Engineer: The target is the molybdopterin synthase sulfur carrier subunit: MNVRYFAAARAAAGVDEERFELPAGSTVESLLAAVLDVERPGPPAGTPPLDRILARSSFLLNEVAVRDRTTVLAAGDVVDVLPPFAGG

The starting antibody Fv is: VH: QVQLVQSGAEVKKPGASVKVSCKASGYSFSFYLMNWMRQAPGQGLEWMGWIDPANGYTKYADKFQGRVTFTLDTSISTAYMELSRLRSDDTAVYYCARSKKVSYILKYWGQGTLVTVSS VL: DVVMTQSPLSLPVTLGQPASISCRSSQSLVNSQGNTLLHWYLQKPGQSPQLLIYKVSERASGVPDRFSGSGSGTDFTLKISRVEAEDVGVYYCMQGTHDPPTFGQGTKLEIK

Predicted starting complex, target first:
């Protein structure tokens, strides 16, 4: 599955998009754990660490809002990380 | 700056219980496992288990199953380890350490809490 | 449980000389995703352990490049190209691939 990062999340992750391979039955919560498992350079000045950004972010699963992080993912799924930001 | 600050040293008699706290700051508490290790004087590191702050699930090393309990107070980002029916060979420094959930990388450690069990 | 065996257990070294520490696991440390979750920690005297190397060969932030890790499968090595006084302490390997995670016995590095 692919994760796409927007705004401050893109800055903190250091990439626009990443691919993750997770076991069958993995959830949005499992994916966030995998995202945070990546060792990254520190964020640019003025950008919070990625875990702080994720704590305040909303998520889309295949362009549909995620209400529950226990939602199960499939291998071809796309998850968008949307930090709180106007006009996003 | 991630910090893990543990409660102070304890002296206990055999048969008692001890509860060690680990207060976390500088990161999102629910996104990482809180692990507990111990180290007897002059000995190596021993993994005791972890608790997942996202859901309260625990895993205990077999050696400690039935004697150790991990708990949380998420309102103050604090984890607790309680060890019961203490024996003299439970004398050790007890550490909390934050790990990533997949790789078990233990990047941040508390300062340690000495627990001495003697009559 | 996966047994992690370190060698040597005591390592006296002359300042400025290289040092090498071996860690062998009783099972392969490659997980189902192809990652090898073998980590190294240094515990300096009177301090908590600190992460030195993760995933076999990756240096943690702030770790000098005189430290390097290598190995695969069941056989791993930590090398220090030139030992400095601040490198004194106990070195632990740790595996995170199998439940429960397990540590080696430790290697005490001392300046002779």
């Amino acid at each position: 599955m692919n994760v796409r990062y927007f705004a401050a999340a893109r800055a903190a992750a250091g990439v626009d998009e990443e691919r993750f391979e997770l076991p069958a039955g993995s959830t949005v919560e499992s994916l966030l754990a995998a995202v945070l498992d990546v060792e990254r350079p520190g964020p640019p000045a003025g950008t919070p660490p990625l875990d702080r950004i994720l704590a305040r972010s909303s998520f889309l699963l295949n362009e549909v809002a995620v209400r529950d992080r226990t939602t199960v993912l499939a291998a071809g799924d796309v998850v968008d990380v949307l930090p709180p930001f106007a006009g996003g | 700056q991630v910090q893990l600050v543990q409660s102070g040293a304890e002296v206990k008699k055999p048969g008692a219980s001890v509860k060690v706290s680990c207060k976390a700051s500088g990161y999102s508490f629910s996104f990482y496992l809180m692990n507990w290790m111990r180290q007897a004087p002059g000995q190596g590191l021993e993994w005791m288990g972890w608790i997942d702050p996202a859901n309260g699930y625990t895993k205990y090393a077999d050696k400690f199953q039935g004697r150790v309990t991990f708990t949380l107070d998420t309102s103050i980002s604090t984890a607790y380890m309680e060890l019961s029916r203490l024996r003299s060979d439970d004398t050790a420094v007890y550490y909390c350490a934050r790990s990533k959930k997949v790789s078990y990388i233990l990047k941040y450690w508390g300062q340690g809490t000495l627990v001495t069990v003697s009559s | 449980d996966v047994v992690m065996t370190q060698s040597p257990l005591s390592l006296p070294v002359t300042l400025g000389q290289p040092a090498s520490i071996s860690c062998r696991s009783s099972q392969s440390l490659v997980n189902s995703q192809g990652n090898t979750l073998l980590h190294w920690y240094l515990q300096k005297p009177g301090q908590s352990p600190q992460l030195l190397i993760y995933k076999v060969s990756e240096r943690a932030s702030g770790v000098p490049d005189r430290f390097s890790g290598s190995g695969s499968g069941t056989d791993f090595t930590l090398k220090i190209s030139r030992v400095e006084a601040e490198d004194v302490g106990v070195y632990y390997c740790m595996q995170g691939t199998h439940d429960p995670p397990t540590f080696g016995q430790g290697t005490k590095l001392e300046i002779k």

Analyst: All structures and binding effects here are computed predictions, not measurements.

Engineer: Numbering each chain sequentially, heavy-chain Phe31 rests against target Leu32, Leu36, Asp51, Leu54 and Ala55. Would F31R give me a better binder?

Analyst: No, a far worse one is predicted, with no reliable pose. That patch is mostly hydrophobic and probably accommodates a charged arginine poorly.

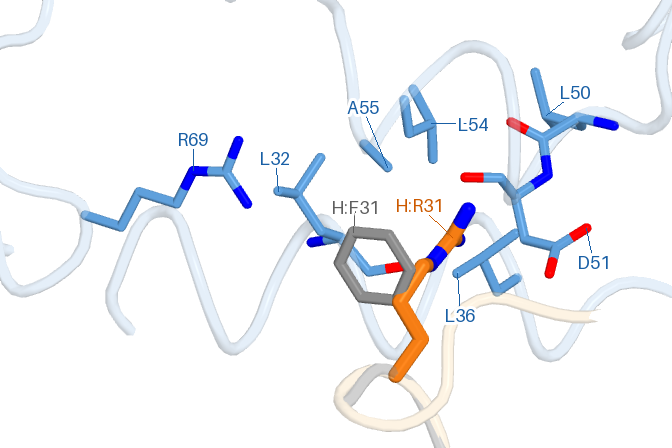
Heavy-chain F31R laid onto the earlier pose, with the old side chain gray, the new orange, and target residues including Leu32, Leu36 and Leu54 blue. Only one of the repeated predictions is pictured each time, with dashes for its possible hydrogen bonds; some don't hold up in repeat predictions, and the text doesn't count them.

Engineer: Heavy-chain Lys100 hydrogen-bonds to the backbone of target Leu36 and Asp37 and forms a salt bridge with Glu39. Will K100Y bind worse?

Analyst: Yes, far worse in the prediction, and its placement is uncertain. A bulky ring may be unable to reproduce those backbone bonds.

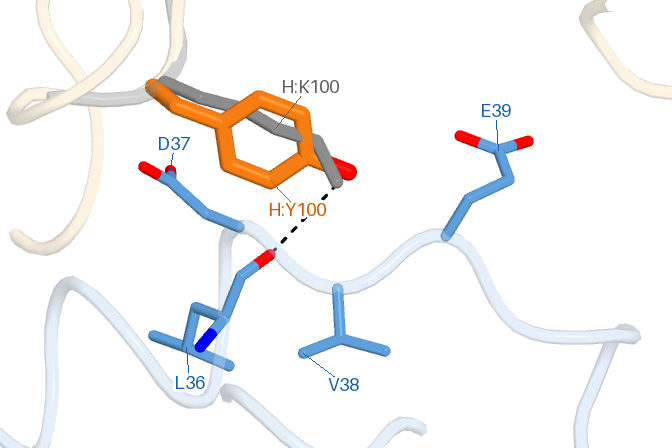
Heavy-chain K100Y beside target Leu36, Asp37 and Glu39.

Engineer: Heavy-chain Ser103 hydrogen-bonds to target Asp37 through both backbone and side chain. Is S103H an improvement or a regression?

Analyst: A large predicted regression, without a dependable pose. Serine's small hydroxyl probably fits beside the carboxylate where histidine cannot.

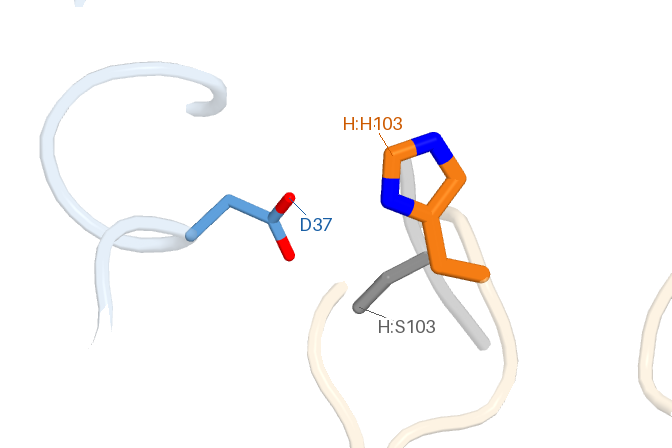
Heavy-chain S103H beside target Asp37.

Engineer: Heavy-chain Ser28 touches target Asp51 and hydrogen-bonds with it. Does S28E undermine what the design does well?

Analyst: No, it is predicted to build on it, becoming the best design so far. Glu28 gives up serine's side-chain bond but keeps its own backbone bond to Asp51. It also lies against target Arg52 and Ala55 and forms a salt bridge with Arg52, so reach and negative charge probably both help.

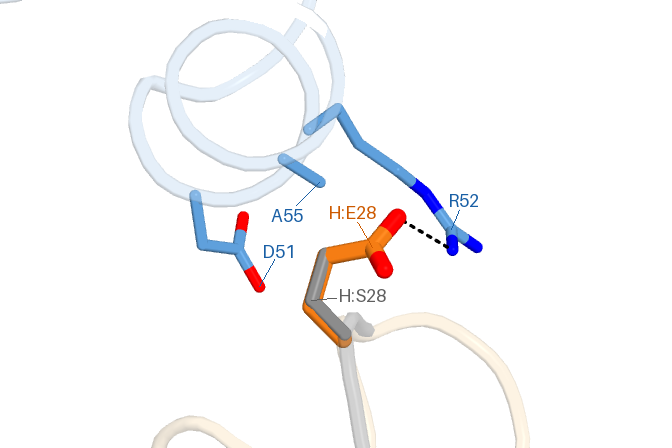
Heavy-chain S28E with target Asp51, Arg52 and Ala55.

Engineer: With Glu28 carried forward, is heavy-chain K100I likely to be harmful? It replaces the lysine contacting target Leu36, Asp37 and Glu39.

Analyst: Yes, it is predicted to be very harmful, and no convincing complex emerges. Isoleucine's side chain cannot donate hydrogen bonds, which this spot seems to require.

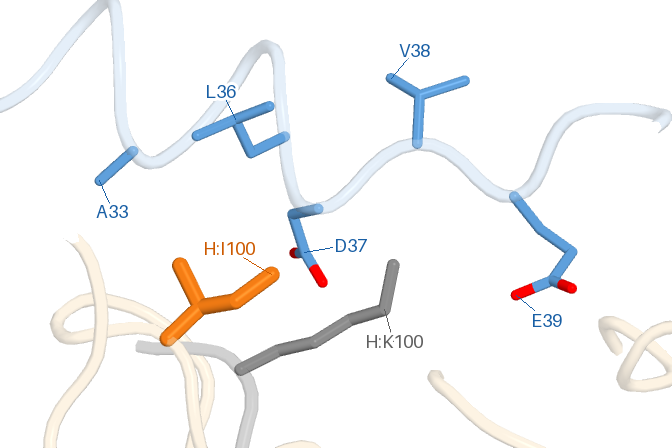
Heavy-chain K100I near target Leu36, Asp37 and Glu39.

Engineer: Would heavy-chain S103I, replacing the hydroxyl bonded to target Asp37, give me a better binder?

Analyst: No, a much worse one is expected, with no trustworthy pose. Like histidine, isoleucine adds bulk and removes the hydroxyl, and either could be responsible.

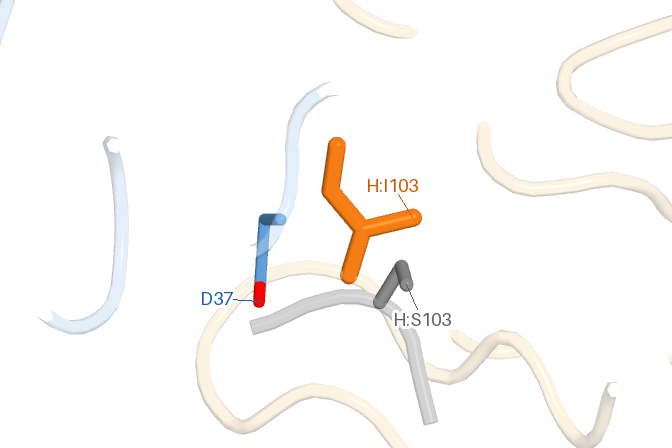
Heavy-chain S103I next to target Asp37.

Engineer: Heavy-chain Tyr27 grazes target Asp51 and Arg52, while Glu28 pairs with Arg52. Will the mutant combining Y27S and E28D bind worse?

Analyst: Yes, it is computed to be far worse and cannot be placed reliably. Aspartate may be too short, or tyrosine may support the loop, but the two effects can't be separated.

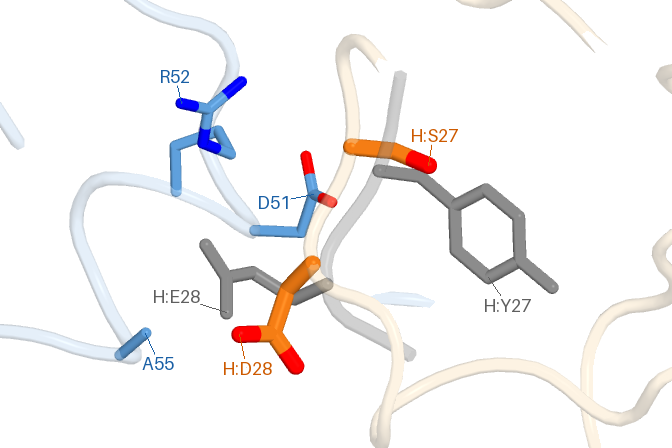
Heavy-chain Y27S and E28D with target Asp51, Arg52 and Ala55.

Engineer: Heavy-chain Phe31 now sits against target Leu36, Asp51, Leu54 and Ala55, and light-chain Tyr54 against target Glu39. Is heavy-chain F31N with light-chain Y54A an improvement or a regression?

Analyst: A large predicted regression, leaving the pose unresolved. A polar residue on the hydrophobic patch is a plausible cause, as with F31R, though losing the light-chain ring may also contribute.

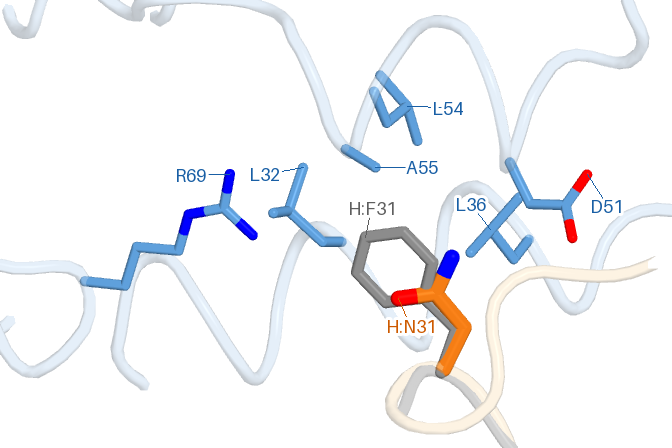
Heavy-chain F31N laid onto the earlier pose, near target Leu36, Leu54 and Ala55.

Engineer: Heavy-chain Ile105 only brushes target Glu39, and light-chain Asp99 has no consistent target contact. Do heavy-chain I105R and light-chain D99L together undermine the best design so far?

Analyst: No, they improve predicted binding, and both carry forward. Arg105 forms salt bridges with target Asp37 and Glu39 and hydrogen-bonds to the Asp37 backbone. Meanwhile, heavy-chain Lys100 loses its bond to that backbone, and heavy-chain Glu28 loses its salt bridge. Both edits make the binder's net charge more positive, which may suit this acidic surface, but neither can take sole credit.

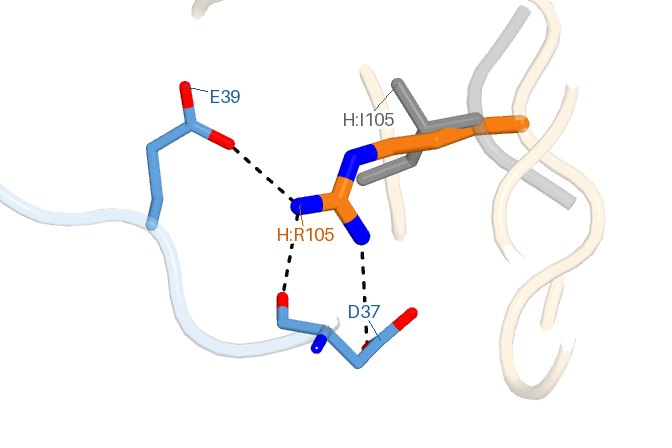
Heavy-chain I105R with target Asp37 and Glu39.

Engineer: Is heavy-chain R105T likely to be harmful, given arginine's bridges to target Asp37 and Glu39?

Analyst: No, it is predicted to be about neutral, so Arg105 stays. Thr105 makes no lasting target contact, and heavy-chain Lys100 shifts its bond from the backbone of target Leu36 to that of Asp37. The bridges therefore look dispensable, and the earlier gain may come from removing isoleucine or from the light-chain edit.

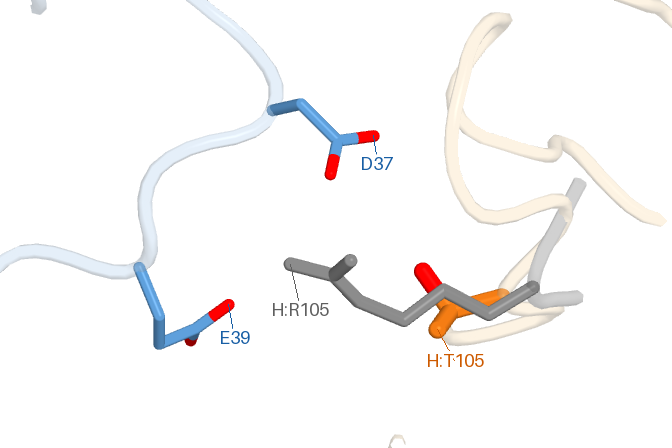
Heavy-chain R105T with target Asp37 and Glu39.

Engineer: Heavy-chain Tyr27 skims target Asp51 and Arg52, and heavy-chain Tyr32 leans on Asp51. Would ordering Y27G with Y32F give me a better binder?

Analyst: No, a far worse one is predicted, lacking a credible pose. Glycine might loosen the loop, or the Tyr32 hydroxyl might matter. This mutant doesn't distinguish them.

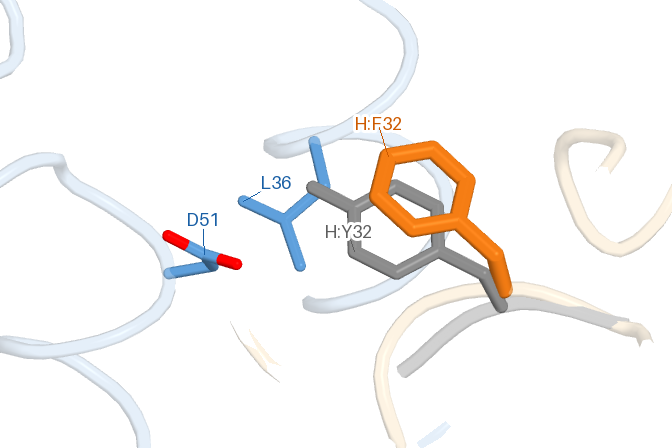
Heavy-chain Y32F laid onto the earlier pose, near target Leu36 and Asp51.

Engineer: Heavy-chain Val102 nestles against target Ala33, Ala34 and Asp37. Is V102E going to bind worse?

Analyst: Yes, much worse by prediction, with no settled placement. Glutamate would bring negative charge against small nonpolar residues and an aspartate, probably a poor match for both.

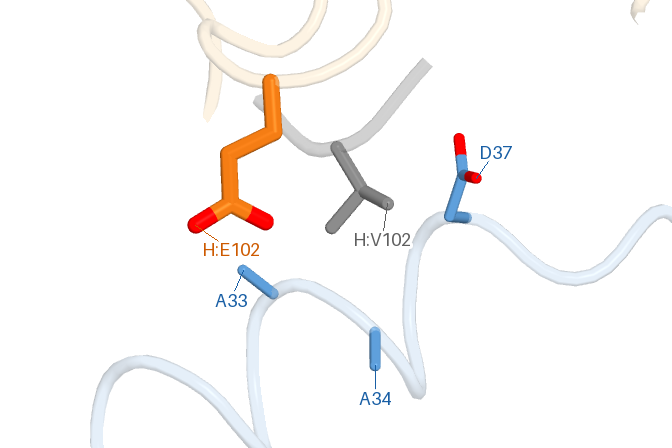
Heavy-chain V102E with target Ala33, Ala34 and Asp37.

Engineer: Heavy-chain Lys100 now bonds to the backbone of target Leu36 and touches Asp37. Is K100N an improvement or a regression?

Analyst: A large predicted improvement, making this the best design so far. Asn100 keeps the Leu36 bond and adds a hydrogen bond to Asp37. A compact polar donor seems to matter more than positive charge here. That also fits the tyrosine and isoleucine results, although those come from earlier designs.

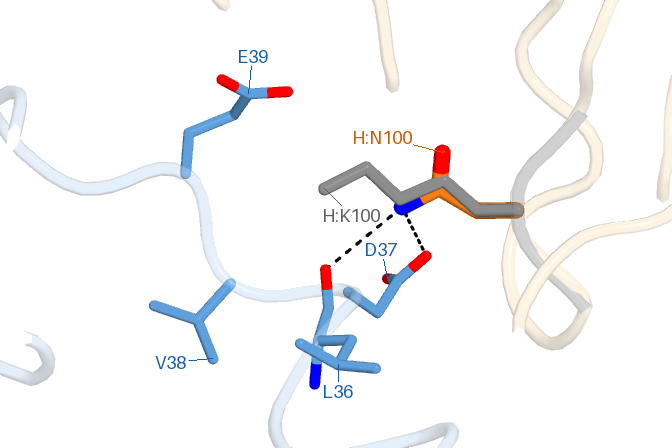
Heavy-chain K100N beside target Leu36, Asp37 and Glu39.

Engineer: In this design, the backbone of heavy-chain Tyr27 hydrogen-bonds to target Arg52. Does Y27R undermine the interface?

Analyst: Yes, predicted binding falls sharply. Arg27 touches target Pro49 and forms a salt bridge with Asp51, but the Arg52 bond disappears, as does the bond from heavy-chain Asn100 to target Asp37. Tyrosine may hold the loop in a shape that a new salt bridge cannot make up for.

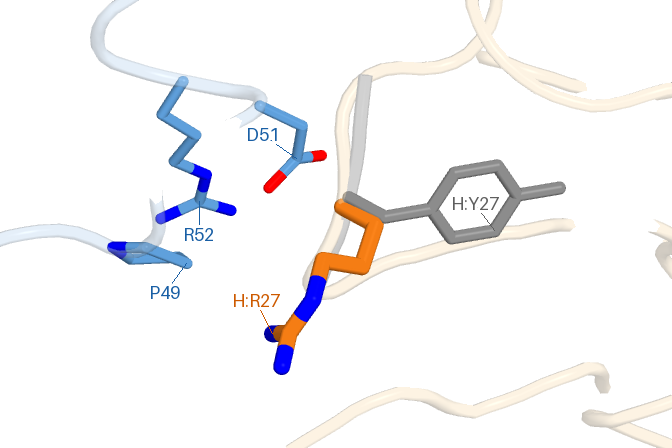
Heavy-chain Y27R with target Pro49, Asp51 and Arg52.

Engineer: Heavy-chain Gly26 has only glancing contact with target Arg52. Is G26A likely to be harmful?

Analyst: No, it is expected to be roughly neutral, and Gly26 stays. Alanine's contact with Arg52 is similarly faint, suggesting room for a methyl group but little to gain.

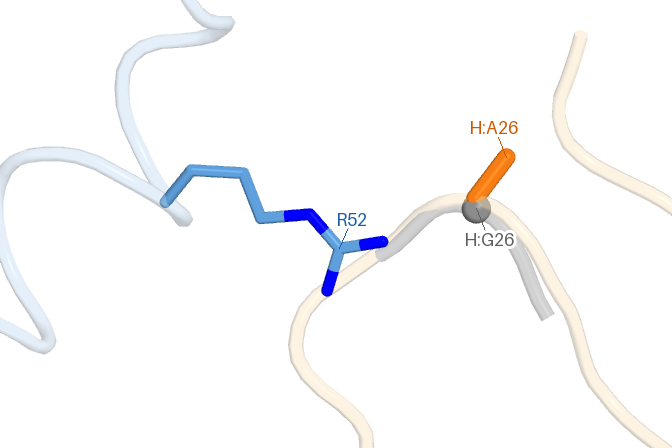
Heavy-chain G26A near target Arg52.

Engineer: Which design is best overall?

Analyst: The one with heavy-chain S28E, K100N and I105R plus light-chain D99L. It has a confidently modelled interface and is predicted to bind far better than the start.

Its sequence is: VH: QVQLVQSGAEVKKPGASVKVSCKASGYEFSFYLMNWMRQAPGQGLEWMGWIDPANGYTKYADKFQGRVTFTLDTSISTAYMELSRLRSDDTAVYYCARSNKVSYRLKYWGQGTLVTVSS VL: DVVMTQSPLSLPVTLGQPASISCRSSQSLVNSQGNTLLHWYLQKPGQSPQLLIYKVSERASGVPDRFSGSGSGTDFTLKISRVEAEDVGVYYCMQGTHLPPTFGQGTKLEIK

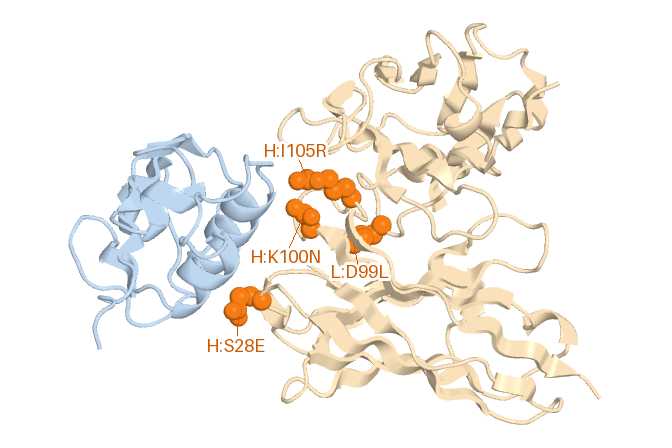
The final complex, with the target pale blue, the binder pale orange, and side chains differing from the start as orange spheres.

Engineer: What does this target want from a binder?

Analyst: The predictions favor two heavy-chain contact regions. In CDR-H1, they favor hydrophobic Phe31 against target Leu32, Leu36, Leu54 and Ala55, glutamate at 28 reaching target Arg52, and tyrosine kept at 27, probably for loop shape. In CDR-H3, they favor compact hydrogen-bond donors, Asn100 and Ser103, around target Asp37, with nonpolar Val102 against target Ala33.

Heavy-chain Arg105 and Lys107 and light-chain Lys55 complement the target's Asp37 and Glu39 patch, although threonine does about as well at 105. On the heavy chain, the predictions disfavor arginine at 27 or 31, glutamate at 102, and ring-bearing or branched hydrophobic side chains at 100 or 103. An extra salt bridge alone is no assurance of better predicted binding.